Engineer: How does a small helical binder grip a surface of strands and loops, where greasy side chains sit among polar groups that cost energy to strip of water? The target is a META domain-containing protein from Aquimarina.

Target sequence: MKYSFSITFLALLLLINCNSTSSAKQDKTLTPNQSEPDGTYLVTKLYGEDVSEHKLTIVFDSEKKTISGFSGCNTYSCGYTIEKENISFGLPMYSKMYCAKTDQLEKDFFKALSETQLKNTNKSLLKLSNNTTEAIVAKKEQ

Starting binder: GSYEHSFDFDREFWRHLQENGLEDAIQDGRQLFAKELHNADPNMSEEERERFMRRFRRKMEERLRRKGYPVPQ

Predicted structure:
């Protein structure tokens, strides 16, 4: 008794998992940009809160390795060091005026700078973060 | 008076301007501070920071005198 039946099972393998539509694309907001920031940025978010009305600025001078700007009450500057996406800010020098309405905002801003370990920059945005918190989001001015 | 305990003299200077309502001098001071800081070493030591602030205050006091404003002691 001979059973000769070639079951050519067509592997209806459905690598349809490869058909990813738009949503399979990785979020580009985290695409590393290794170019060093330069010029003026307006801070839009601080610890997730919209702070655009306060006009906080970060002005990068990539030749001097400094940032400077307005911190809510004062003018400030500090040095920084940078290697690719790794950035660290030094102790700020600032004009030491007291403004009751923005004192906490200014403290939070300087704290966010001091905690920064990473930058992520694209054409129009700057994000400053550590491993757990993206404390600062800023928009390039012009 | 010669009480030698260190104090934040820079905060007292700004308070003087604020208490006297010298808003144009406050804005002038912000602009001068930004200019001086732009030219400063970004890695100033604590002693260099103190010298910077003393120099800034002297410049501001001179500007106040030129305008006839009260100058803090």
């Amino acid at each position: 008794m001979k059973y000769s039946f070639s079951i050519t099972f067509l592997a209806l393998l459905l690598l349809i998992n490869c058909n990813s539509t738009s949503s399979a694309k990785q979020d580009k907001t985290l695409t590393p940009n290794q170019s060093e920031p330069d010029g003026t940025y307006l801070v839009t978010k601080l610890y997730g809160e919209d702070v655009s009305e306060h006009k906080l600025t970060i002005v990068f001078d990539s030749e001097k390795k400094t940032i400077s700007g307005f911190s809510g009450c004062n003018t400030y500057s500090c040095g920084y060091t940078i290697e690719k996406e790794n950035i660290s800010f030094g102790l700020p020098m600032y004009s030491k005026m007291y403004c009751a309405k923005t004192d906490q905002l200014e403290k939070d801003f300087f704290k966010a700078l001091s905690e920064t370990q990473l930058k992520n920059t694209n054409k129009s945005l700057l994000k400053l973060s550590n491993n757990t918190t993206e404390a600062i989001v800023a928009k390039k001015e012009q | 008076g010669s009480y030698e305990h260190s104090f934040d003299f820079d905060r007292e200077f700004w308070r003087h301007l604020q208490e006297n309502g010298l808003e144009d001098a406050i804005q002038d001071g912000r602009q001068l501070f930004a200019k001086e800081l732009h030219n400063a070493d970004p890695n100033m030591s604590e002693e260099e920071r103190e010298r910077f602030m003393r120099r800034f205050r002297r410049k501001m006091e001179e500007r106040l005198r030129r305008k006839g404003y009260p100058v803090p002691q």

Analyst: All the structures and binding outcomes here come from computational prediction, not measurement. The binder starts with three helices against the site. Its first helix meets the target's S95 to Y98, its second reaches across the strand holding T75 and S77, and its third lies by the target's M93.

Engineer: Taking that as the baseline, what do the binder swaps M44I and F52Y do?

Analyst: M44, in a loop, and F52, in the third helix, both rest on the target's M93. The pair is predicted to weaken binding greatly, and no reliable pose emerges. A branched side chain or an added hydroxyl may fit poorly around that methionine, but I can't separate the two. The baseline stays.

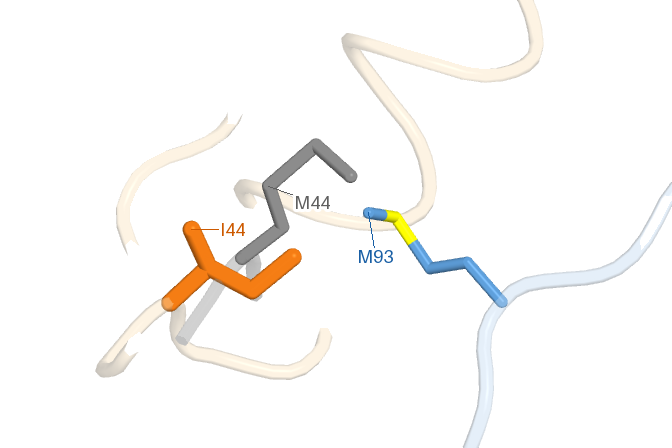
M44I beside the target's M93, with the old side chain gray, the new one orange and target residues blue. Dashes in these pictures mark polar contacts in a single prediction; the discussion ignores those that don't recur across predictions.

Engineer: What about D10G with R49F?

Analyst: D10, in the first helix, lies against the target's K96. R49, in the third, touches L91 and M93 and hydrogen-bonds to the backbone of L91 and P92. Predicted binding weakens sharply, leaving no trustworthy pose, so neither is kept. Glycine can destabilize a helix and phenylalanine cannot make those hydrogen bonds; either could matter.

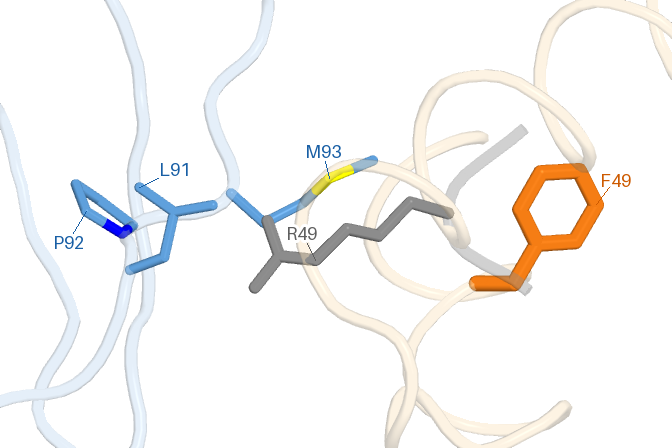
R49F laid onto the baseline pose, near the target's L91, P92 and M93.

Engineer: And F33W with L37N, in the second helix?

Analyst: F33 sits on the target's T75, Y94 and S95, and L37 on Y76, S77 and M93. This variant is predicted to weaken binding severely and is dropped. Its placement is uncertain, but tryptophan may crowd the interface, while asparagine puts a polar amide where leucine offered hydrocarbon.

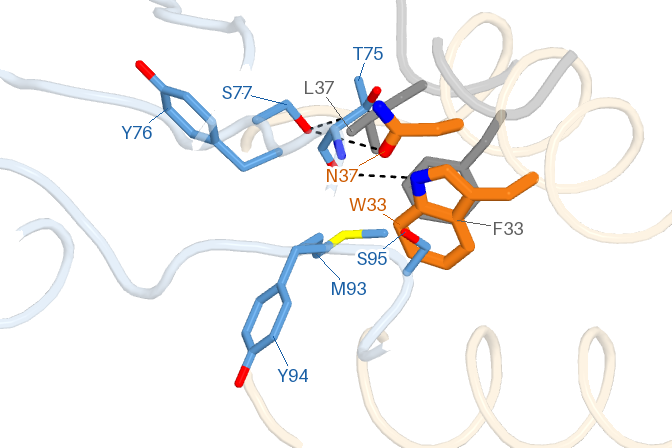
F33W and L37N with the target's T75 to S77 and M93 to S95.

Engineer: How does Q18D with R30D fare?

Analyst: Both original residues touch the target's M97. Q18, in the first helix, also hydrogen-bonds to the backbone of Y98, and R30, in the second, to that of C73. Binding is predicted to weaken greatly, with no credible pose, and the baseline holds. Short, charged aspartates would probably neither reach those backbone groups nor cover methionine well.

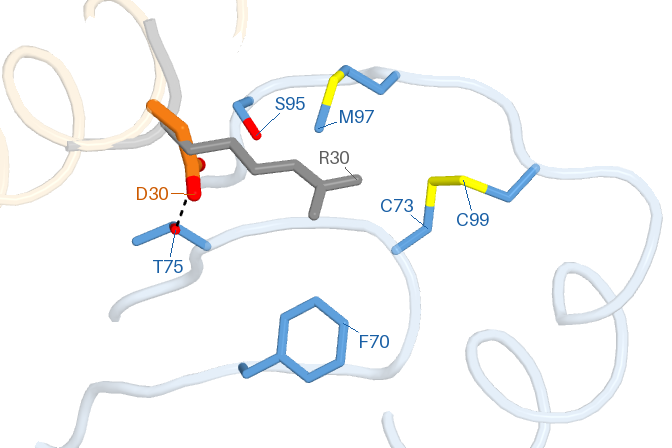
R30D near the target's C73, T75, S95 and M97.

Engineer: Suppose it's R30I with A34Q?

Analyst: R30 has those C73 and M97 contacts, while A34 only grazes the target's T75. Predicted binding is essentially unchanged, so the baseline stays. I30 lies on T75 and M97, and Q34 hydrogen-bonds to T75. These contacts may offset the lost bond to C73, so arginine seems dispensable here.

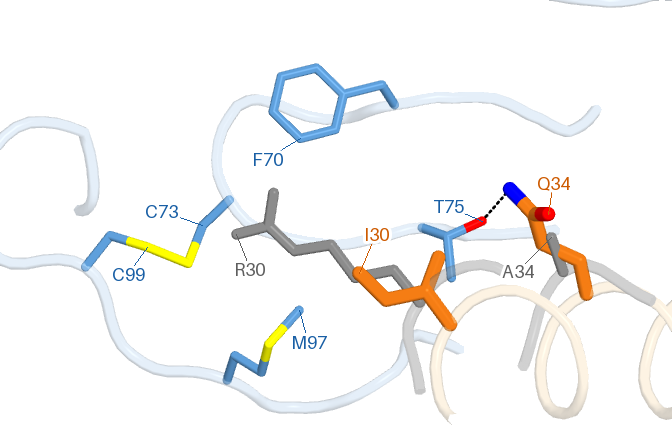
R30I and A34Q near the target's C73, T75 and M97.

Engineer: What does H38N do alone?

Analyst: H38, in the second helix, hydrogen-bonds through its backbone to the target's K64. The swap is predicted to strengthen binding, and it becomes the baseline. N38 keeps that bond and adds another to K64, probably because its amide oxygen is a well-placed acceptor for lysine.

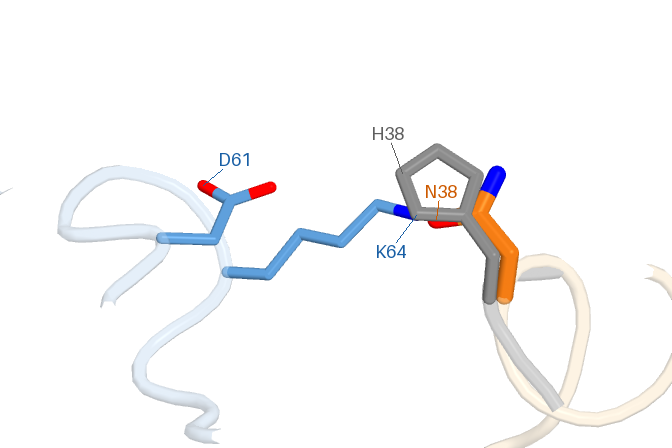
H38N with the target's D61 and K64.

Engineer: On that baseline, what about D10Q with R49F?

Analyst: D10 forms a salt bridge with the target's K96 here, and R49 still holds the L91 to M93 stretch. The prediction is stronger binding, and both swaps carry forward. Q10 only brushes S95 and K96, while F49 settles on M93. The binder's F7 and R11 now touch K96, despite R11's like charge, and its F52 and M53 leave M93.

An aromatic ring suits methionine, though neither swap can claim the gain alone. F49 is evidently tolerated, which casts suspicion on glycine in the earlier pairing, although position 38 differs too.

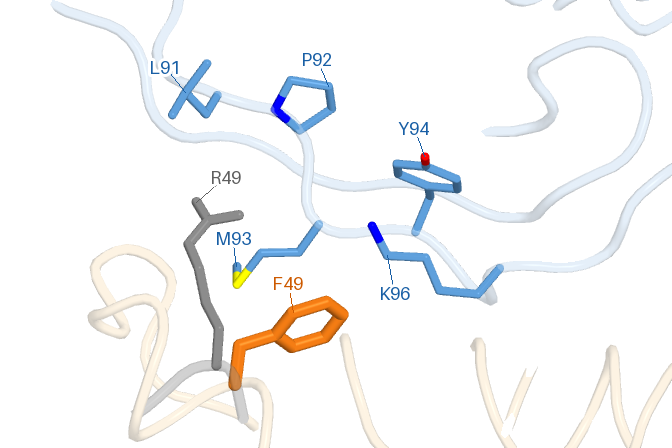
R49F near the target's L91 to Y94 and K96.

Engineer: What if Q10I follows?

Analyst: Q10 has just that faint contact with the target's S95 and K96. The swap leaves predicted binding about level, so glutamine stays. I10 leans on K96, but the binder's R11 and M53 lose touch with it, perhaps an even trade.

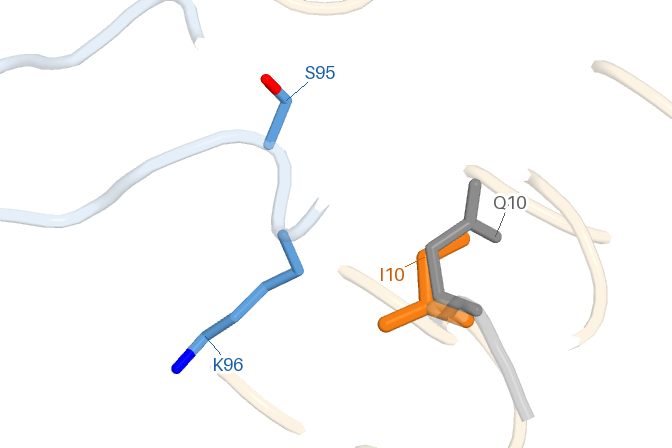
Q10I beside the target's S95 and K96.

Engineer: And F13L with Y69K?

Analyst: F13, in the first helix, and Y69, in a loop, have no lasting target contact. Together the swaps are predicted to weaken binding and are set aside. The new residues don't engage the target either, yet the binder's M53 loses S95 and K96, and R11's charge moves away from K96. Direct contacts don't explain this; the aromatics may support the binder's fold.

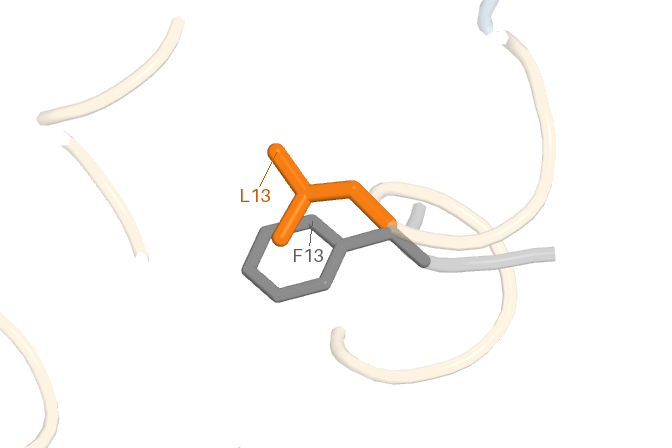
F13L, with no target residue close enough to draw.

Engineer: What happens with P42I and M44D in the loop?

Analyst: P42 touches the target's T66, and M44 its M93. A large weakening is predicted, with no dependable pose, so the baseline stands. Losing proline may loosen the loop, and aspartate is a poor partner for methionine. Both variants replacing M44 fare badly, though each carries another swap.

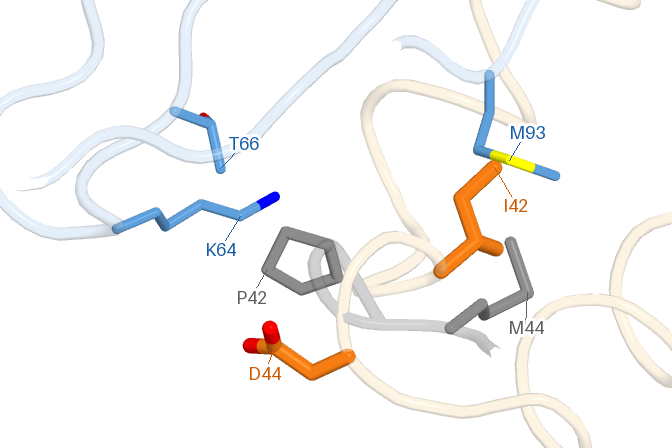
P42I and M44D near the target's K64, T66 and M93.

Engineer: How about N20R with R30H?

Analyst: N20, in the first helix, has no regular target contact; R30 bonds to the target's C73 backbone and touches M97. This pair is predicted to strengthen binding and forms the new baseline. H30 stays on M97 and hydrogen-bonds to S95 instead, while the binder's Q10 settles against K96. Histidine plausibly suits the spot by combining a flat face with a polar edge. R20 makes no steady contact, but could contribute indirectly.

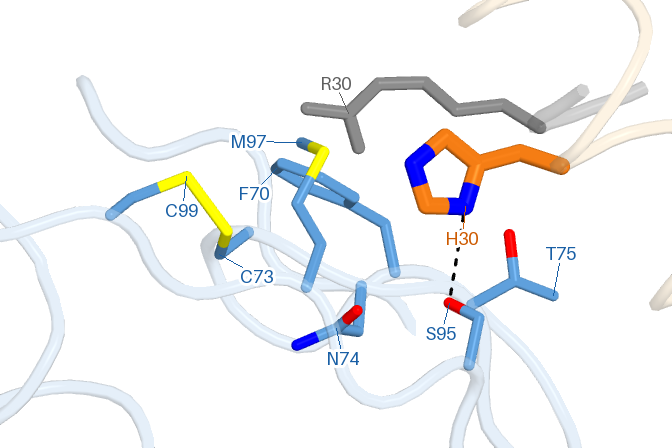
R30H among the target's C73 to T75, S95 and M97.

Engineer: What do P42Y and F49E do there?

Analyst: P42 rests on the target's T66, and F49 on M93. They are predicted to weaken binding greatly, and neither is retained. Y42 reaches T66 and G79, E49 touches M93 and forms a salt bridge with K96, and H30 gains N74. However, the binder's F33 loses T75 and its M53 loses S95. The new contacts may not repay the loss of proline's rigidity or phenylalanine's nonpolar cover.

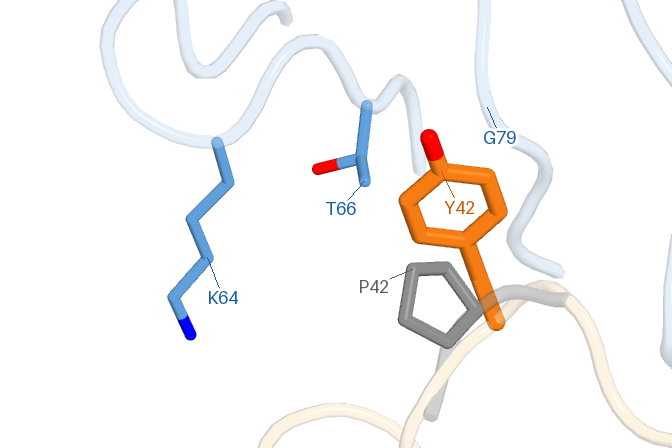
P42Y near the target's K64, T66 and G79, with the old binder laid onto the new pose.

Engineer: And H30F with L37I?

Analyst: H30 bonds to the target's S95 and touches M97; L37 now sits on S77 and M93. Predicted binding is much weaker, without a convincing pose, so both are discarded. Phenylalanine cannot make histidine's bond, but isoleucine at 30 was tolerated earlier without it. Ring bulk, or isoleucine's branching near the backbone at 37, may matter more.

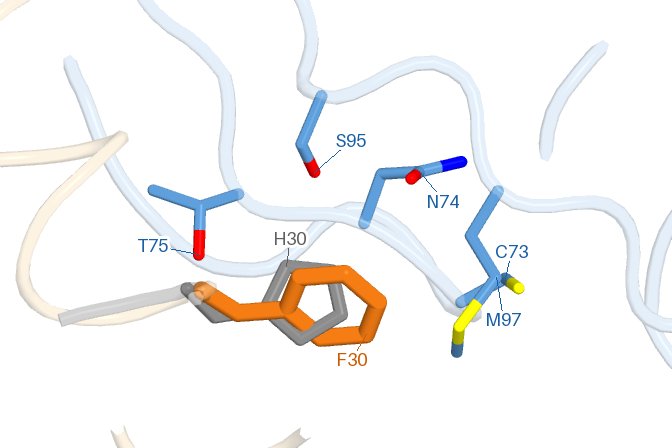
H30F laid onto the baseline pose, near the target's C73 to T75, S95 and M97.

Engineer: What about F33V with L37V?

Analyst: Between them, F33 and L37 cover the target's T75, S77 and M93 to S95. The valines are predicted to weaken binding drastically, and the baseline remains. No pose is reliable, but valine is shorter and less favorable in helices, so being hydrophobic is probably not enough.

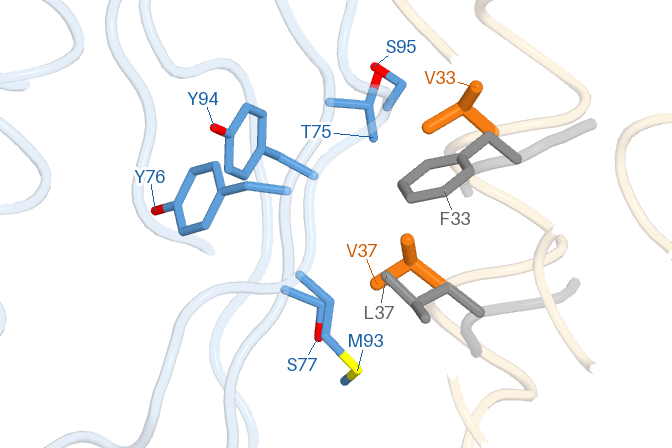
F33V and L37V laid onto the baseline pose, by the target's T75 to S77 and M93 to S95.

Engineer: What does D41R do?

Analyst: D41, in the loop, scarcely reaches the target's M93. Reversing its charge makes no appreciable difference to predicted binding, so aspartate stays. R41 is just as marginal, while the binder's H30 gains N74 and its Q10 loses K96. This position probably faces mostly solvent.

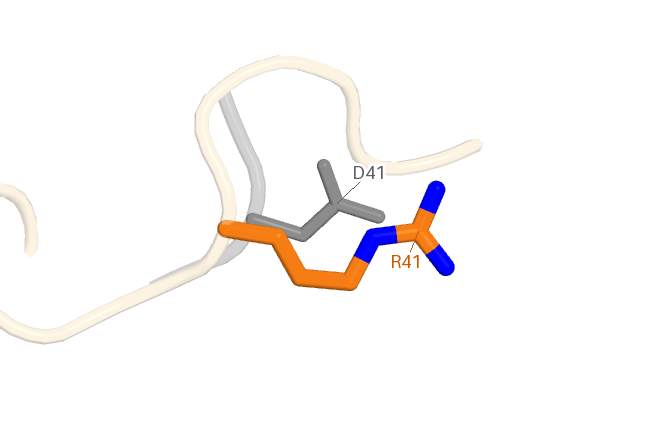
D41R, with no target residue near enough to show.

Engineer: And W14Y with L37N?

Analyst: W14, in the first helix, hydrogen-bonds to the target's S95 backbone and lies on S95 and M97; L37 covers S77 and M93. Binding is predicted to weaken heavily, with no secure pose, and the variant is dropped. Tyrosine may not reproduce the indole's bond and breadth, though L37N also appears in an earlier large loss.

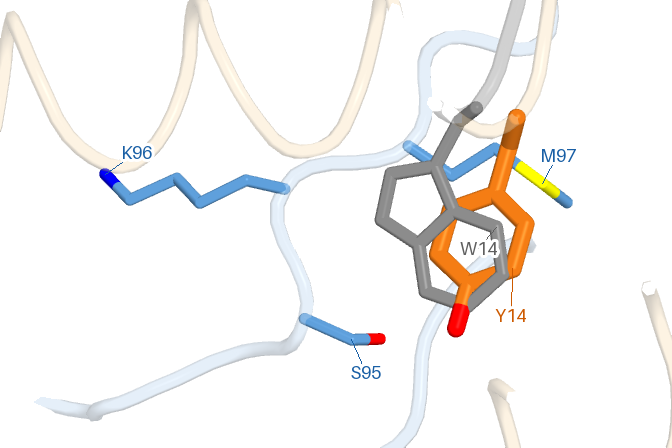
W14Y laid onto the baseline pose, beside the target's S95, K96 and M97.

Engineer: Which design comes out best overall?

Analyst: The one carrying D10Q, N20R, R30H, H38N and R49F. It is predicted to bind far more strongly than the start, with a confidently modelled interface.

Final binder: GSYEHSFDFQREFWRHLQERGLEDAIQDGHQLFAKELNNADPNMSEEEFERFMRRFRRKMEERLRRKGYPVPQ

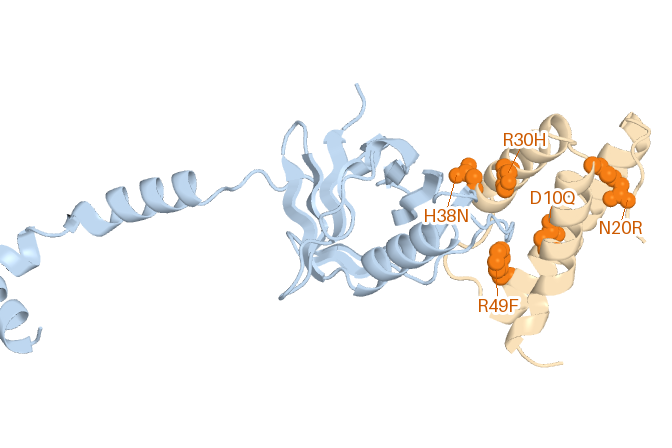
The final complex, with the target pale blue, the binder pale orange and the changed side chains as orange spheres.

Engineer: So what does this target want from a binder?

Analyst: The predictions favor nonpolar cover for its two methionines, edged with hydrogen bonds. Around the target's M93, that means the binder's L37, M44 and F49, with F33 alongside on T75, Y94 and S95. Around M97, it means W14, Q18, I26 and H30, with W14 and H30 bonding to S95 and Q18 to the Y98 backbone. A small amide at binder position 38 suits the target's K64, the only gain traced to a single swap. The target's K96 accepts contact from F7, Q10 and M53 without needing a salt bridge.

The predictions also favor keeping the binder's P42 and its aromatics at 13 and 69. They discourage acidic residues against the methionines, glycine at 10, and reshaping W14, F33 or L37, although all those warnings come from paired swaps.